The target is the Colicin E5 ribonuclease domain-containing protein from Campylobacter concisus.

Target sequence: MIYADNDNKLLDNFEFTDKKHANKAIERGWNEKSIENAKQNLIKVGESINRNTGNKSTVYFVDDNQYIVIDNVTNTIVQTSDLNDKDWKVDSGIKNIRSTK

Starting binder sequence: SAKYFIKLLKFAAKKKGAKKVREVLELLAKNPDLYQDVIEEVEYGSSQDAIYYLKKEAKKKGDPEYEKIYKAFKDLFEDIGEELEEELEEEEN

In silico complex, binder last:
Amino acid sequence: MIYADNDNKLLDNFEFTDKKHANKAIERGWNEKSIENAKQNLIKVGESINRNTGNKSTVYFVDDNQYIVIDNVTNTIVQTSDLNDKDWKVDSGIKNIRSTK
Amino acid sequence: SAKYFIKLLKFAAKKKGAKKVREVLELLAKNPDLYQDVIEEVEYGSSQDAIYYLKKEAKKKGDPEYEKIYKAFKDLFEDIGEELEEELEEEEN
Repeated sequence: MIYADNDNKLLDNFEFTDKKHANKAIERGWNEKSIENAKQNLIKVGESINRNTGNKSTVYFVDDNQYIVIDNVTNTIVQTSDLNDKDWKVDSGIKNIRSTK
Repeated sequence: SAKYFIKLLKFAAKKKGAKKVREVLELLAKNPDLYQDVIEEVEYGSSQDAIYYLKKEAKKKGDPEYEKIYKAFKDLFEDIGEELEEELEEEEN
């Protein structure tokens, strides 16, 4: 469903690390619209590190504990919270969380 | 790559003993697809993400072996990820 290249019109501005990461995000309740909304209408922003690449990542919060994580260099979504879990625990590796409003 | 996962294992061995780490790895090794998924959760996220993944998989399967893996991994790693991040920050100074 979600793809690693930019030819998919449904996700033109978004790439996932691979199909497995994309499918996991869909299972967690994310879609193209909610991902775009997170980037445009975030209520908080945080920082983390993509340990696979060593790159810094930006965390876009749509609620106090719901977010997507984007690697700042590859511009790929590397992780998301699970929207089906209203009690999701924010990862302790996310730092410098600050309000954008 | 599994570089961060290996760092996590070494740190856990230092903090909680090599025997406990080996026991968790032996359980994971019996389930190689699950093991690979756990490594990926750690590498793209954290040990916290891997614990959550294991919890969900154990519930889906209803398999006592998966429940055993989840509990063993959680017991070993639930506080280790934050401690390792603190150690890495100190090394970068």

All complexes here are computer models, and the binding outcomes drawn from them are predicted rather than measured.

Problem: The starting binder is the first working design. How does it respond to Q48M in helix 4, with E82I and L88Y in helix 6?

Solution: The mutant is predicted to bind far worse and is dropped. Binder Q48 hydrogen-bonds to the backbone of target K89, V90 and S92, while binder E82 and L88 only graze the target. The mutant has no reliable placement. Methionine cannot replace those hydrogen bonds, which may explain the loss, though no mutation is tested alone.

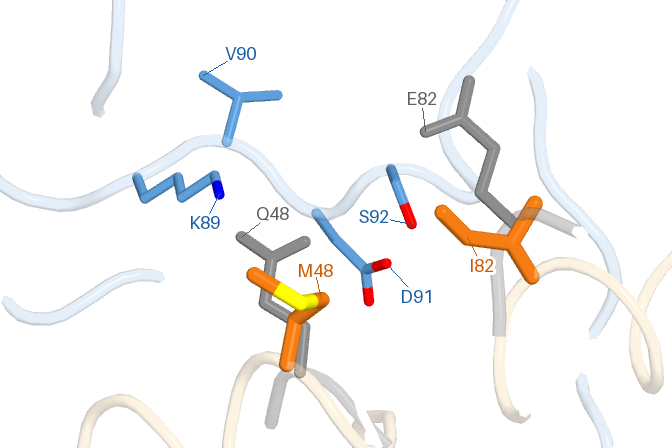
Q48M and E82I near target K89, V90, D91 and S92, with old side chains gray, new ones orange and target residues blue. The close-ups each come from a single predicted structure, whose polar contacts are dashed; only those that persist from model to model count as bonds in the text.

Problem: What does Y4F, in binder helix 1, do alone?

Solution: Predicted binding is far weaker, so Y4 stays. The tyrosine rests against target R51, and with phenylalanine the modeled complex becomes uncertain. Only a hydroxyl is removed, suggesting that this polar tip matters beside the arginine.

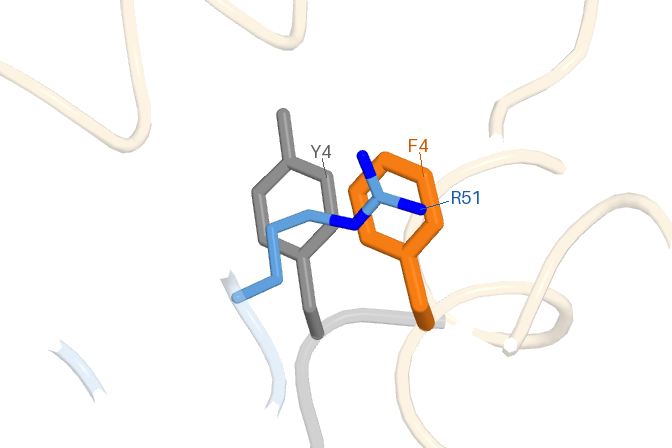
Y4F beside target R51.

Problem: What happens with Y4D in helix 1, Q48H in helix 4 and L88D in helix 6?

Solution: This mutant ranks far worse and is discarded. It gives up the ring against target R51 and the glutamine that bonds to the target backbone, and no dependable arrangement emerges. Aspartate could in principle pair with arginine, but the added acids apparently do not compensate.

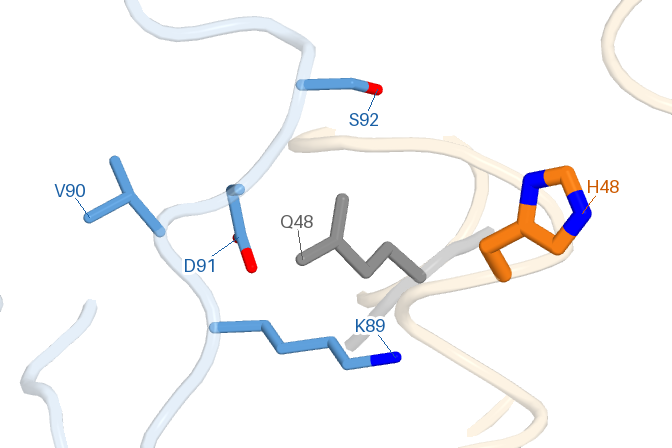
Q48H beside target K89, V90, D91 and S92.

Problem: How does the binder fare with E40D in helix 3, D49A in helix 4 and E85D in helix 6?

Solution: It is predicted to bind better, and this becomes the working design. The shortened acids at binder positions 40 and 85 keep their salt bridges to target K20 and R51, respectively. Binder D49 lies against target Q79 and near the like charge of target D91, whereas alanine only brushes them. Relief of that repulsion is a plausible cause, although it is not isolated. Binder E41 also trades a hydrogen bond to target Q79 for a salt bridge to target R28.

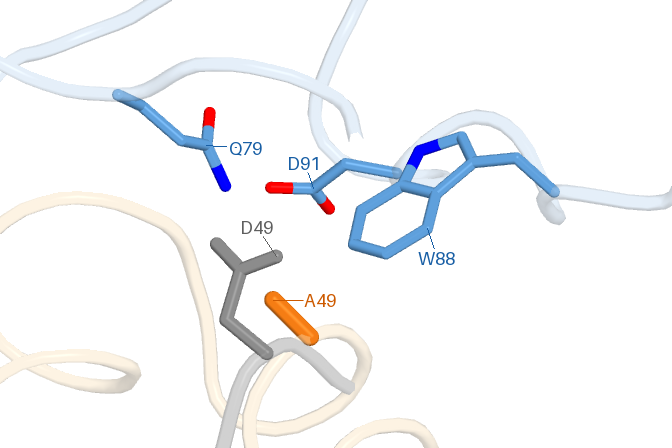
D49A among target Q79, W88 and D91.

Problem: What follows from reversing charges with E43R in helix 3 and K56D in helix 4?

Solution: The pair is computed to be unfavorable and is not kept. Binder R43 retains a backbone-to-backbone hydrogen bond with target R51 but loses the one with target N52. Binder position 56 swaps a salt bridge to target D85 for one to target R28, and its new negative charge sits near target D82. The binder shifts, and that repulsion may contribute to the loss.

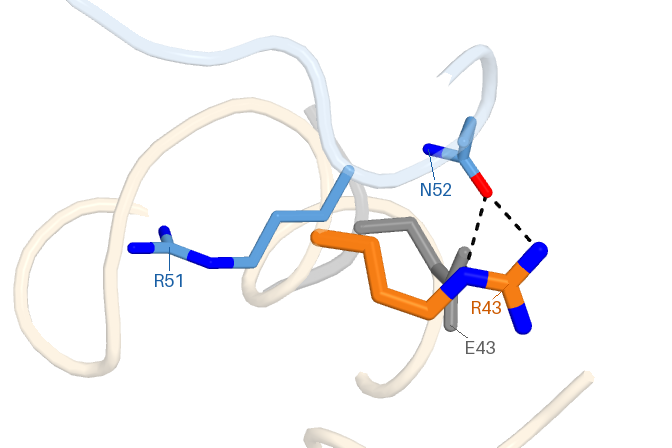
E43R beside target R51 and N52.

Problem: What is the effect of Y53D alone, in helix 4?

Solution: Predicted binding is stronger, and Y53D joins the working design. The tyrosine has no consistent partner, but aspartate forms salt bridges with target K24 and R28. The gain probably comes from putting a negative charge within reach of this basic patch. Binder Q48 also gains hydrogen bonds to the target backbone, while binder Y52 loses contact with target K89.

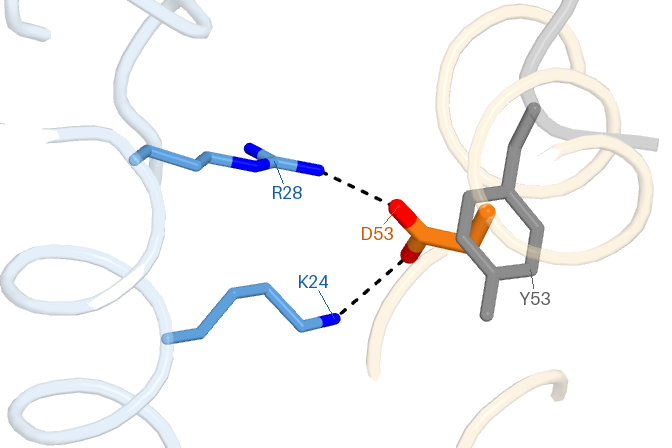
Y53D with target K24 and R28.

Problem: Where does a mutant stand with S46G, in the loop after helix 3, and D85E in helix 6?

Solution: It ranks far worse, leaving the working design unchanged. Glycine loses the serine's hydrogen bond to target D91. Binder E85 lies against target S92 and G93 instead of pairing with R51, and binder E43 loses hydrogen bonds to target R51 and N52. A looser, unanchored loop could account for this, but the two mutations are not separated.

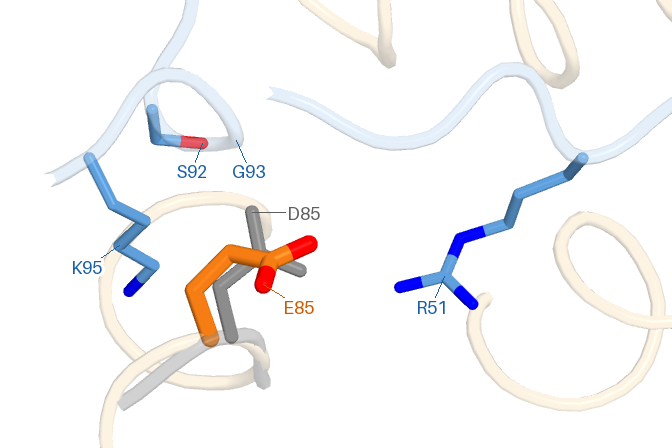
D85E near target R51, S92, G93 and K95, with the old binder superimposed on the new pose.

Problem: What comes of E43K and G45Y in helix 3, together with S46E in the adjoining loop?

Solution: The set is computed to be highly unfavorable and is rejected. In the working design, the backbones of binder E43 and G45 bond to target R51, and binder S46 bonds to target D91. The mutant cannot be placed with confidence. Tyrosine may crowd the space where glycine fits, and glutamate may repel target D91.

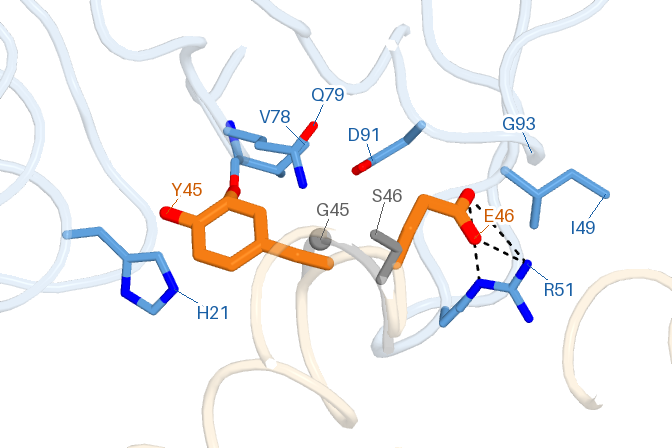
G45Y and S46E amid target H21, R51, V78, Q79 and D91.

Problem: How do Y44N in helix 3 and Q48N in helix 4 affect the design?

Solution: The mutant ranks better, and both mutations carry forward. Binder Y44 lies against target T17, H21, N52 and V78. The smaller asparagine keeps a hydrogen bond to target N52 and adds one to H21. Binder N48 gives up glutamine's bonds to the target backbone and leans on target K89. Backbone hydrogen bonds also rearrange: binder E43 releases target R51 and N52, while binder V42 engages target R51 and binder S46 engages target D91. The smaller side chains may let this segment settle better, though neither can be credited alone.

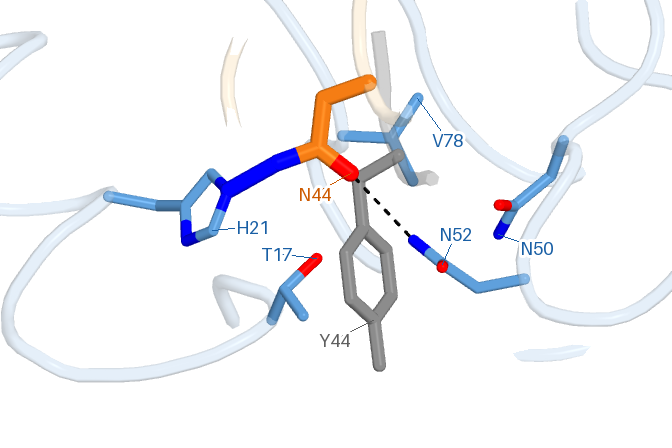
Y44N among target T17, H21, N50, N52 and V78.

Problem: What results from K56M in helix 4, with G81P and E82M in helix 6?

Solution: Predicted binding is much weaker, so none is adopted. Binder K56 by now forms a salt bridge with target D82, while binder E82 and, faintly, G81 touch target S92. The mutant's position is unresolved. Methionine cannot make the salt bridge and proline can disrupt a helix, so either could be responsible.

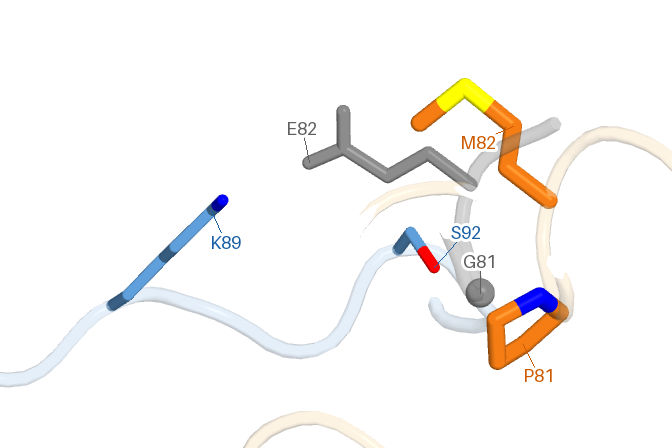
E82M and G81P near target K89 and S92.

Problem: What does E43I, in helix 3, do by itself?

Solution: This mutant is predicted to bind far worse, and E43 stays. The glutamate now only skims target R51 and N52, yet isoleucine leaves no convincing complex. The contacts do not explain so large an effect. One possibility is that a branched, nonpolar side chain disturbs the neighboring binder backbone, which bonds to the target.

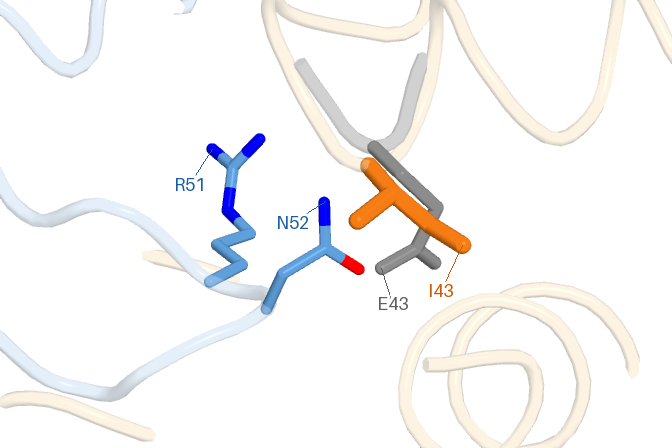
E43I next to target R51 and N52.

Problem: How does the binder respond to Q36N, D40K and E41R, all in helix 3?

Solution: It ranks far worse, and the working design stands. Binder Q36 has no regular target contact, but binder D40 pairs with target K20, and binder E41 with target K24 and R28. The mutant finds no clear binding position, most likely because positive side chains would now face a positive target helix.

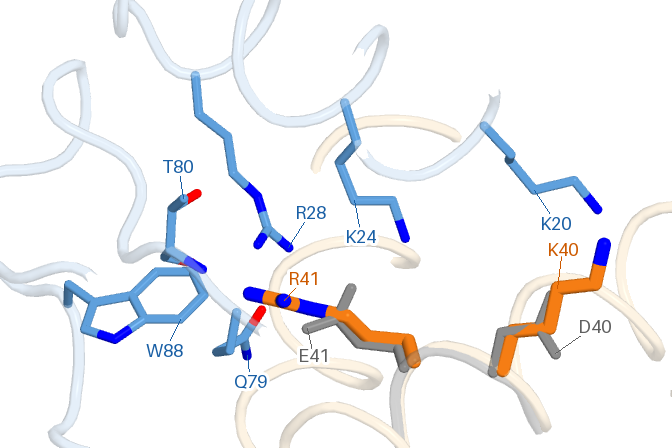
E41R and D40K near target K20, K24, R28 and Q79, with the mutant superimposed on the earlier design's pose.

Problem: What happens with A49L in helix 4, plus E82K and D85S in helix 6?

Solution: The combination is computed to be strongly unfavorable and is dropped. Binder A49 sits against target W88, and binder E82 against target S92. Binder D85 makes a salt bridge to target R51 and hydrogen bonds to target S92 and G93. The mutant's model is too uncertain to show new contacts. Leucine may be too bulky beside the tryptophan, and losing the acid near the arginine may add to the cost.

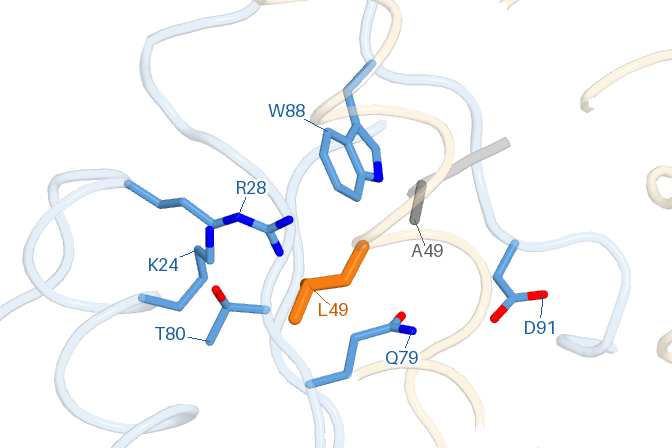
A49L among target K24, R28, Q79, W88 and D91.

Problem: What comes of S47A and Y52S in helix 4, plus D85E in helix 6?

Solution: The mutant is predicted to bind better and becomes the working design. Binder position 47 has no lasting contact before or after. Binder S52 stays against target W88, as the tyrosine does, and adds a hydrogen bond to target D85. Binder E85 keeps the salt bridge to target R51, and binder E89 gains one to target K95. These new polar contacts may supply the gain. Since D85E is tolerated here, S46G looks the likelier cause of the earlier loss, although the surrounding sequence differs.

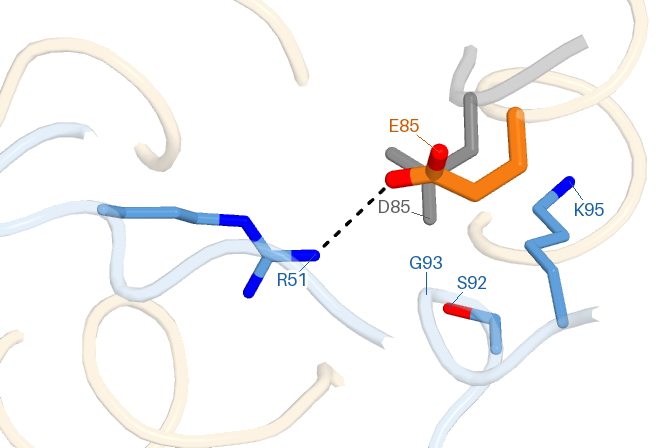
D85E with target R51, S92, G93 and K95.

Problem: How do D37V and E43D in helix 3 fare alongside E78D in a loop?

Solution: Predicted binding is far weaker, and the mutant is set aside. Valine loses the salt bridge from binder D37 to target K20. Binder D78 still pairs with target K89, and binder D43 gains a backbone hydrogen bond to target N52. However, the backbone bonds from binder V42 and G45 to target R51, and from binder S46 to target D91, disappear. Those losses plausibly outweigh the gains.

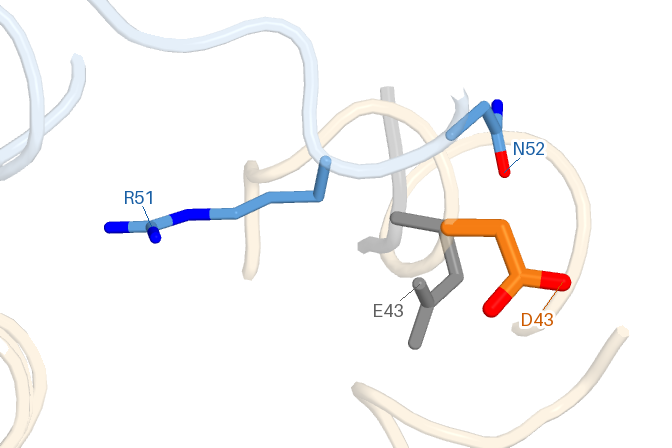
E43D beside target R51 and N52.

Problem: What is the effect of Y4N in helix 1, with A49G and D53G in helix 4?

Solution: The mutant ranks far worse and is not retained. It removes the tyrosine that contacts and hydrogen-bonds to target R51, the methyl group against target W88, and the acid paired with target K24 and R28. No trustworthy complex results. Any of these losses could matter, and the glycines may also destabilize helix 4.

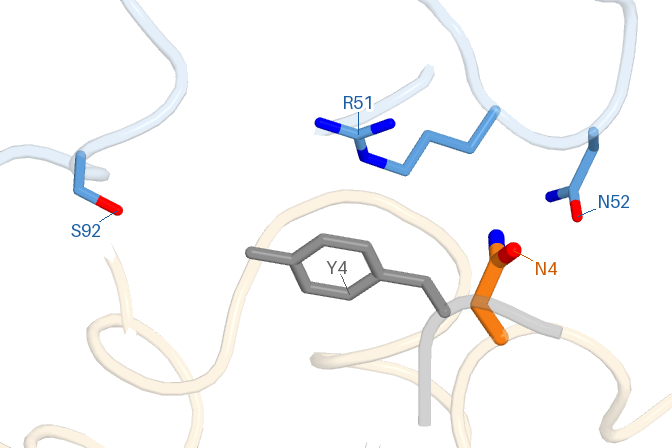
Y4N near target R51, N52 and S92.

Problem: What does N44H, in helix 3, do alone?

Solution: Predicted binding is about the same, so the working design keeps N44. Asparagine hydrogen-bonds to target N52, whereas histidine rests against target H21. One interaction seems roughly to offset the other.

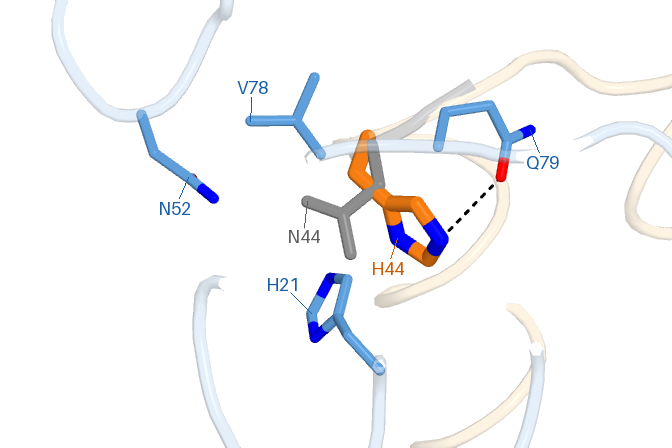
N44H among target H21, N52, V78 and Q79.

The best design overall carries E40D, Y44N, S47A, Q48N, D49A, Y52S and Y53D, with binder position 85 back at its original glutamate. It is predicted to bind far better than the starting binder, and its interface is modeled with confidence.

Final binder sequence: SAKYFIKLLKFAAKKKGAKKVREVLELLAKNPDLYQDVIDEVENGSANAAISDLKKEAKKKGDPEYEKIYKAFKDLFEDIGEELEEELEEEEN

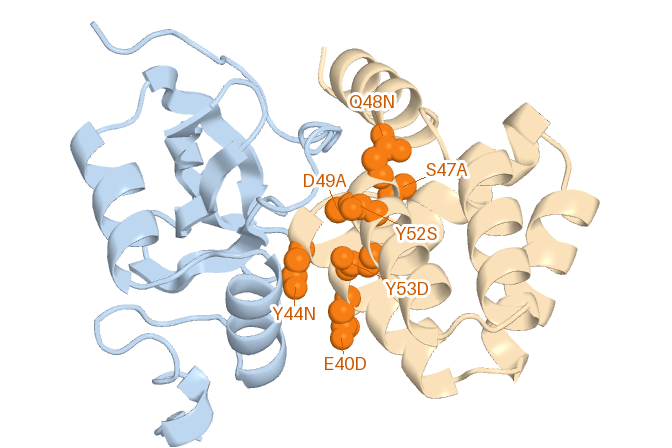
The whole final complex, with the target pale blue, the binder pale orange and side chains that differ from the start as orange spheres.

The predictions favor a binder that meets this target's basic residues with acids. Binder D37 and D40 pair with target K20, and binder E41 and D53 with target K24 and R28. Of these, D53 has the clearest support, because it improves predicted binding on its own. Binder E78 and D79 reach target K89, binder E85 reaches target R51, and binder E89 reaches target K95. The target's acids call for different partners: binder K56 for target D82, and serines at binder positions 46 and 52 for target D85's and D91's neighborhood, with S46 bonding to target D91 and S52 to target D85.

Around target R51, the models favor tyrosine at binder position 4 and glutamate at 43, each supported by a single mutation, along with backbone hydrogen bonds from binder V42 and G45. Evidence from combined mutations points to alanine at binder position 49, against target W88, and asparagine at binder positions 44 and 48. Histidine serves about equally well at 44.

The predictions argue against positive charges facing target K20, K24 and R28, acids close to target D82 or D91, and removal of the binder's Y4 hydroxyl. More tentatively, since these changes appear only in combinations, they disfavor bulky side chains at binder positions 45 and 49, and new glycines or prolines along the interface.